Student: The target is a FeoA-like domain-containing ferrous iron transporter protein from Sphingomonadales: MTLDLLPIDQRARIVAVDWNALVPEEARRLRALGLEEGATVSVSHRGVAGGRDPIAIAIGRMTIAVRRAHAIAMEVSPL

The starting binder is a nanobody, numbered sequentially along its chain: QLQLVESGGGLVQAGGSLRLSCTASGFVEFMGWFRQGPGKEREFVASIFWDGGGTYYADSVKGRFTISRDNAKNTLYLQMNSLKSEDTAVYYCATAEDPIAVINNAGGAAYWGKGTRVTVSS

In silico complex, binder last:
Amino acid sequence: MTLDLLPIDQRARIVAVDWNALVPEEARRLRALGLEEGATVSVSHRGVAGGRDPIAIAIGRMTIAVRRAHAIAMEVSPL
Amino acid sequence: QLQLVESGGGLVQAGGSLRLSCTASGFVEFMGWFRQGPGKEREFVASIFWDGGGTYYADSVKGRFTISRDNAKNTLYLQMNSLKSEDTAVYYCATAEDPIAVINNAGGAAYWGKGTRVTVSS
């Protein structure tokens, strides 16, 4: 499943990322933050629908706000 | 250019309460409070999404501080209760402009206010 569909507070591992679907600068930033294959993540909040619908991803001690399009590019396997 | 203006800082006795405000000059999707104590690095305090549903707190302030916002006024609030001497700091309002932001780390902020000082006396 893609990360945008992961139930709130469900732990999952990123198993693949479609880097080519992302703007190159944003892909580099996500990778630098550790949002890549092998990472353990969960979703702590999803905003309401619209172009400014952030998804809050917990990874380690960080919480990262991303757009829905970023989360759609990330395939996850629930743990 | 987005501007953030903090207010509400002051001197308060330990155990007391204080409410900080931050007014943004325009719409911001994500806002947060950070603080810098004497001789310390700037640290995360609390953050909130524009819809009010995504709130996050540092462990040191959970249960004592409440973040909220009034989108009609573009204003962020921090209600600080049960204040302790270790809460003494300059408190900064911050936001990110990027679509990818670390919301519980100072490195994720793009815009900062000038800060408002809070001093907690014993």

Where do they meet?

Tutor: Binder residues 101 and 103 pair backbones with the target strand at A65 and T63, while binder I100 lies against the target's helices. Binder E29 and F49 sit by the target loop spanning R52 to P54. All structures and binding changes here are computed predictions, not measurements.

Student: Does E29D weaken or strengthen the binder's grip?

Tutor: Neither; the predicted grip is essentially unchanged. The shorter acid trades a salt bridge with target R67 for one with R52, which may compensate. The working design keeps E29.

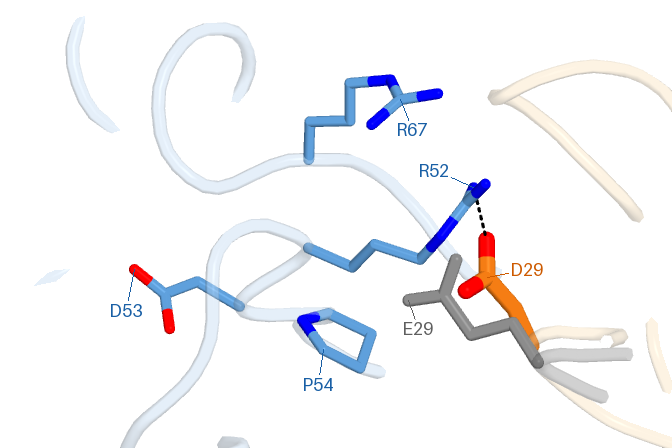
E29D near target R52, P54 and R67, with the old side chain gray, the new one orange and target residues blue. These views use one predicted model apiece and draw its polar contacts as dashes; only those that persist from model to model count as bonds in the text.

Student: Assess whether W50L damages binding.

Tutor: It does; predicted binding suffers. The tryptophan only grazes target P54, yet with leucine the binder has no reliable placement. That light contact doesn't explain the loss.

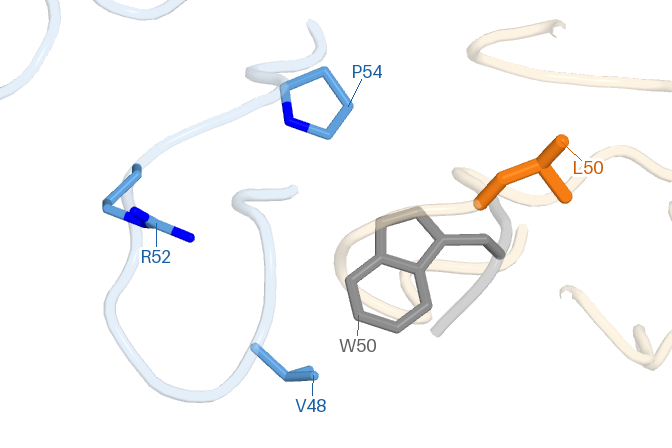
W50L beside target V48, R52 and P54.

Student: Do V28T and W50Y together reduce the binder's hold?

Tutor: No, the modelled hold becomes firmer, and both enter the working design. The tyrosine rests against target A49, and binder F30 gains contact with target A65. Position 28 makes no lasting contact either way, but neither mutation can take sole credit.

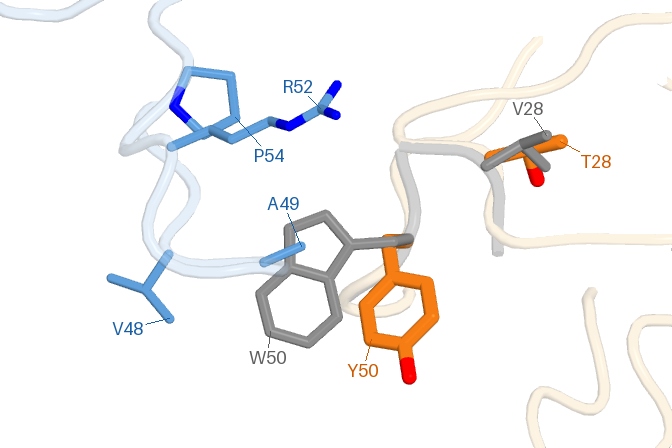
W50Y and V28T, with target V48, A49, R52 and P54.

Student: Would F49Y with P99V be a step backward?

Tutor: Yes, predicted binding worsens greatly. The tyrosine keeps target H45 and P54 but loses A56 and A65, while the valine keeps target R67 but loses E26. The added hydroxyl may fit that nonpolar patch poorly, though either mutation could be responsible.

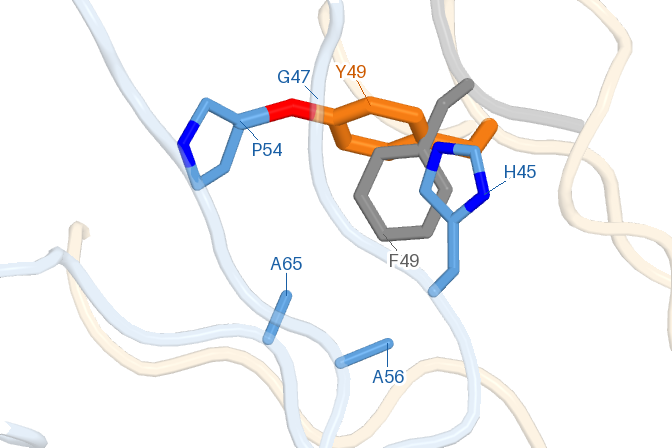
F49Y among target H45, P54, A56 and A65.

Student: Does E29Y make the association less stable?

Tutor: Yes, it is predicted to be less stable. Tyrosine still lies against target R52 and R67, but the glutamate's salt bridges to both are gone. Since aspartate is tolerated, negative charge probably matters here.

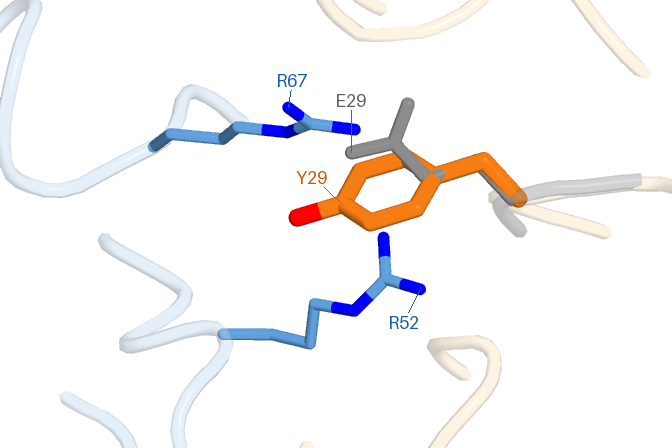
E29Y near target R52 and R67, with the old binder laid onto the new pose.

Student: Does F49S loosen or tighten the grip?

Tutor: It tightens the predicted grip, so the working design takes S49. The ring's packing against target H45, P54, A56 and A65 gives way to a hydrogen bond with D53. Binder F30 now reaches target P54, and binder Y50 meets target R52 and D53. A small polar residue may let its neighbours settle against this loop.

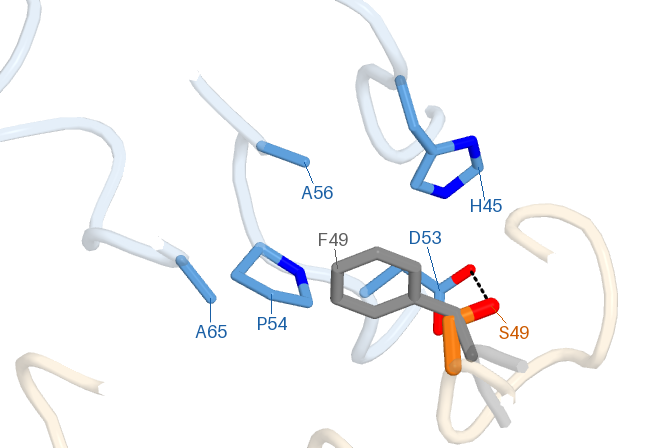
F49S with target H45, D53, P54, A56 and A65.

Student: Assess whether I100F with N104D damages binding.

Tutor: It does; predicted binding suffers badly, and no dependable pose emerges. Beforehand, the isoleucine nestles among target E26, R29, L30 and H70, and the asparagine hydrogen-bonds to the target backbone at R61 and T63. Phenylalanine may be too bulky, and aspartate cannot donate those bonds, but their effects aren't separable.

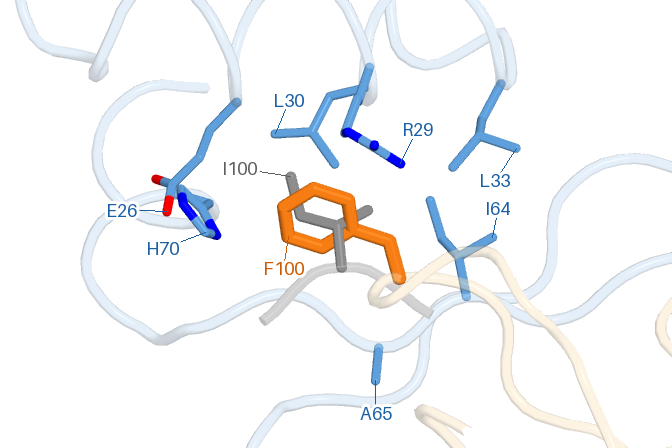
I100F among target E26, R29, L30 and H70.

Student: Does P99W reduce how well the binder holds on?

Tutor: Yes, the computed hold is reduced. Proline sits against target R67 and H70, whereas tryptophan lies against E26 and R29 instead, perhaps because it is too large for the proline's niche.

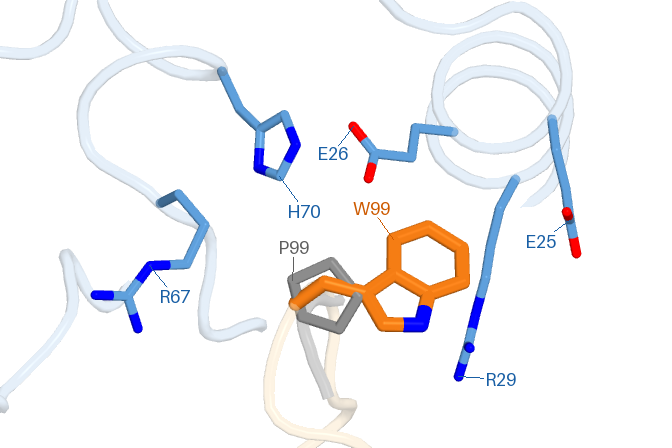
P99W near target E26, R29, R67 and H70.

Student: Would Y50R with P99V set the binder back?

Tutor: Yes, binding is expected to worsen. The tyrosine's hydrogen bond and packing with target R52 are replaced by a positive charge beside that arginine, and the valine only brushes target E26 and R67. Repulsion and looser packing could both contribute.

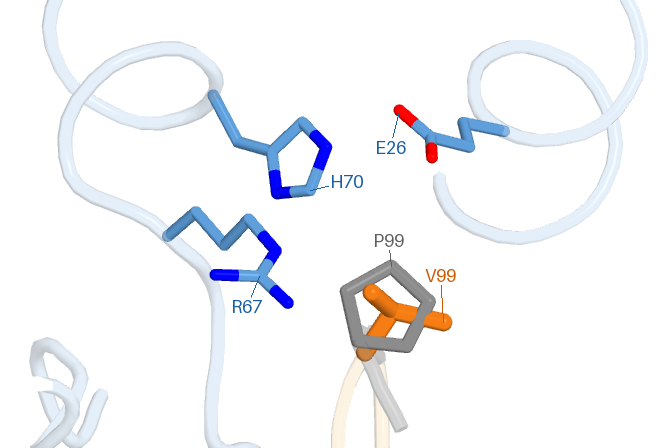
P99V beside target E26, R67 and H70.

Student: Does Y50D destabilize the association?

Tutor: Yes, the modelled association is far less stable, with no trustworthy pose. An acid might seem a good partner for target R52, but target D53 is adjacent. Losing the ring and adding a like charge there are plausible causes.

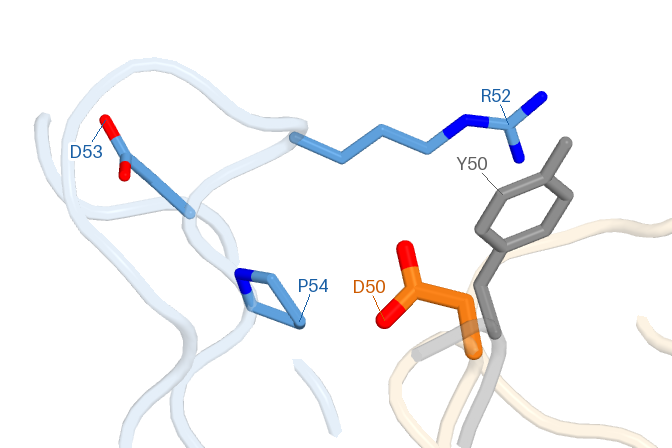
Y50D by target R52, D53 and P54.

Student: Does A109Y weaken or strengthen the grip?

Tutor: It strengthens the predicted grip greatly and joins the working design. Neither residue touches the target consistently. Elsewhere, binder S49, D51 and G54 gain hydrogen bonds to target H45, while some bonds to target R52 and D53 disappear. The effect seems indirect, and the contacts don't show how it arises.

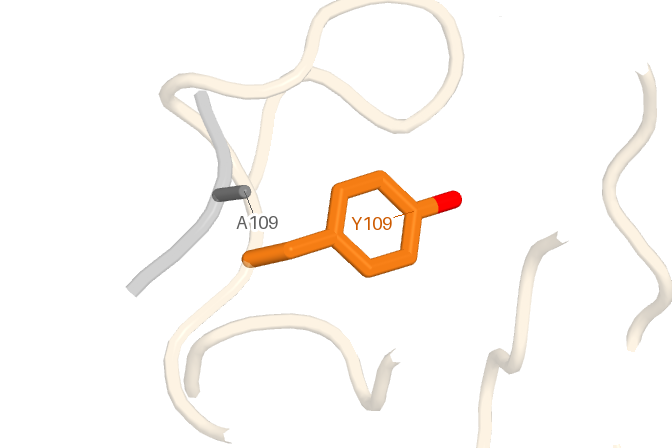
A109Y, with no target residue close enough to be drawn.

Student: Assess whether Y50W harms binding in this design.

Tutor: It doesn't; predicted binding is stable, and Y50 stays. Tryptophan loses the backbone hydrogen bond to target D53 but leans on target A49. Either aromatic residue appears to serve.

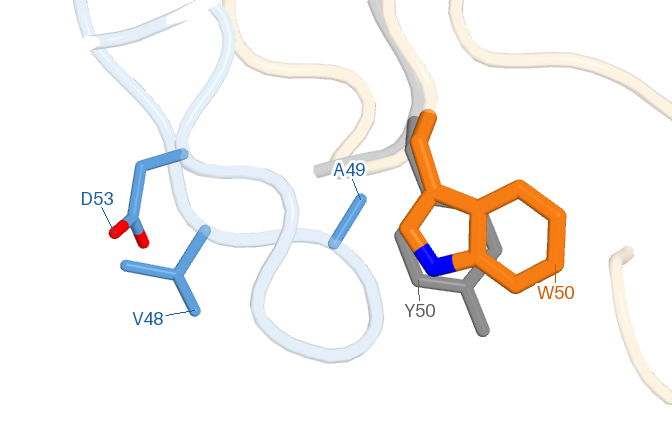
Y50W near target V48, A49 and D53.

Student: Does I100L lessen the hold on the target?

Tutor: Yes, the predicted hold falls sharply. Leucine keeps target E26, R29, L30 and H70, even adding V66 and a backbone bond to A65, while binder S49 loses its bond to target H45. These contacts hardly explain so large a drop; isoleucine's particular branching may matter.

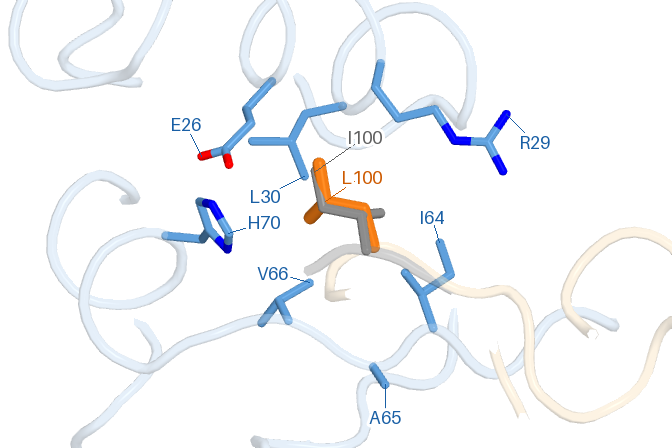
I100L among target E26, R29, L30, A65, V66 and H70.

Student: Would A101H be a step backward?

Tutor: Yes, computed binding worsens. Histidine keeps the backbone bond to target A65 and adds packing there, but binder P99 loses target E26 and H70, and binder D98 switches its salt bridge from target R67 to R29. The extra bulk may displace the binder's loop.

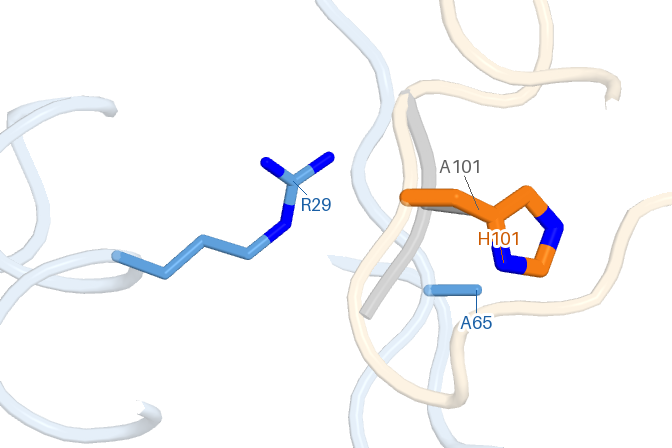
A101H beside target R29 and A65.

Student: Does F27I make the complex less stable?

Tutor: No, predicted stability is about the same. Both side chains rest on target R52, so that contact doesn't seem to need a ring. The working design retains F27.

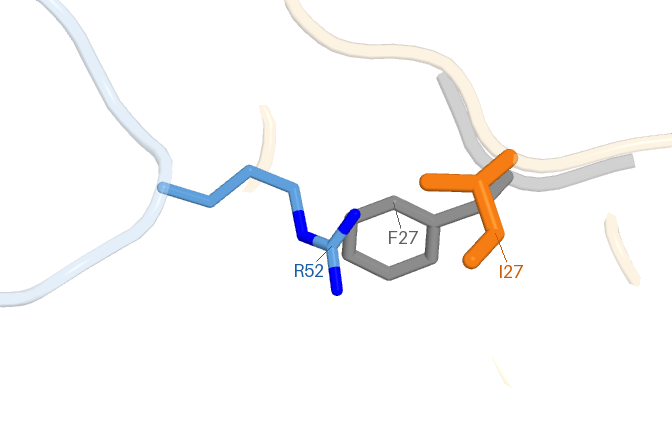
F27I next to target R52.

Student: Is the grip weaker or stronger with A96L?

Tutor: It is predicted to be stronger, and L96 is carried forward. Alanine has no persistent contact, and leucine only skims target A65. However, binder P99 gains target P54, A65 and V66 while leaving E26, so leucine may help by reseating that loop.

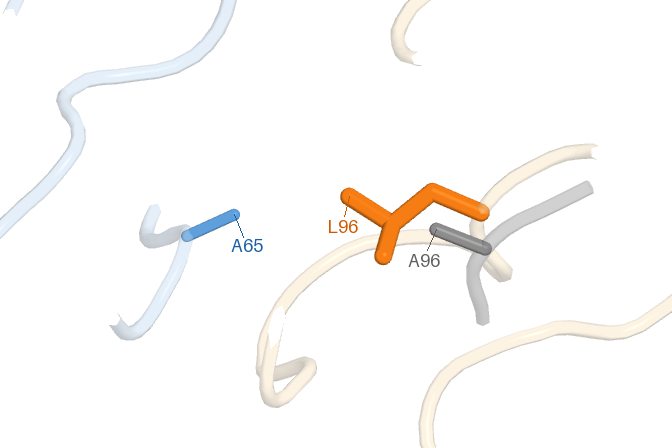
A96L near target A65.

Student: Assess whether Y50V with Y56R damages binding.

Tutor: It does; modelled binding suffers. The valine touches target D53 but loses R52, as do binder F27 and E29. The arginine hydrogen-bonds to target T63 but gives up the tyrosine's bond and packing with target S44. Either lost ring could be responsible.

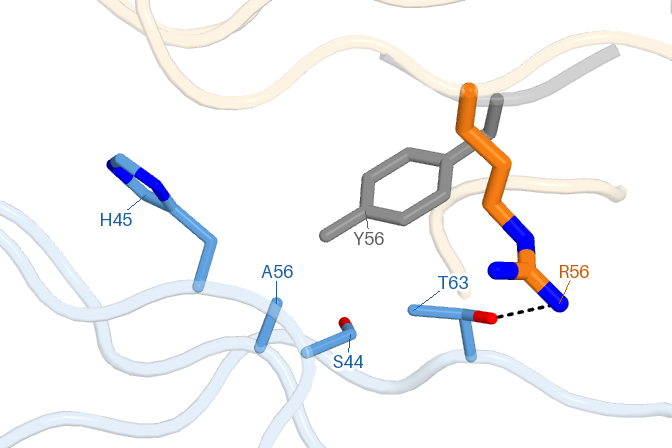
Y56R with target S44, H45, A56 and T63.

Student: Which design comes out best overall?

Tutor: The one carrying V28T, F49S, W50Y, A96L and A109Y, which has a confidently modelled interface and is predicted to bind far better than the start: QLQLVESGGGLVQAGGSLRLSCTASGFTEFMGWFRQGPGKEREFVASISYDGGGTYYADSVKGRFTISRDNAKNTLYLQMNSLKSEDTAVYYCATLEDPIAVINNAGGYAYWGKGTRVTVSS

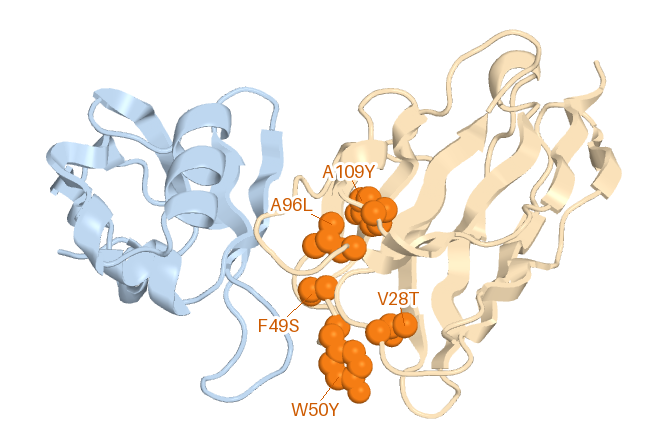
The whole final complex, target pale blue and binder pale orange, with side chains that differ from the start as orange spheres.

Student: What does this target want from a binder?

Tutor: The predictions favor a closely fitted binder loop from 98 to 104. That means compact proline at 99, isoleucine at 100 against the helices, and small alanine at 101, whose backbone joins that of 103 in pairing with the target strand. Asparagine at 104 adds hydrogen bonds to the target backbone, and acids at 29 and 98 face target R67.

Around target S44, H45 and the R52 loop, they favor a binder with small, polar serine at 49, an aromatic residue at 50 and, less certainly, tyrosine at 56. Leucine at 96 and tyrosine at 109 help despite little or no direct contact.

They argue against bulky rings at binder positions 99 and 101, removing the charge at 29, losing the ring at 50, and even as mild a swap as leucine at 100.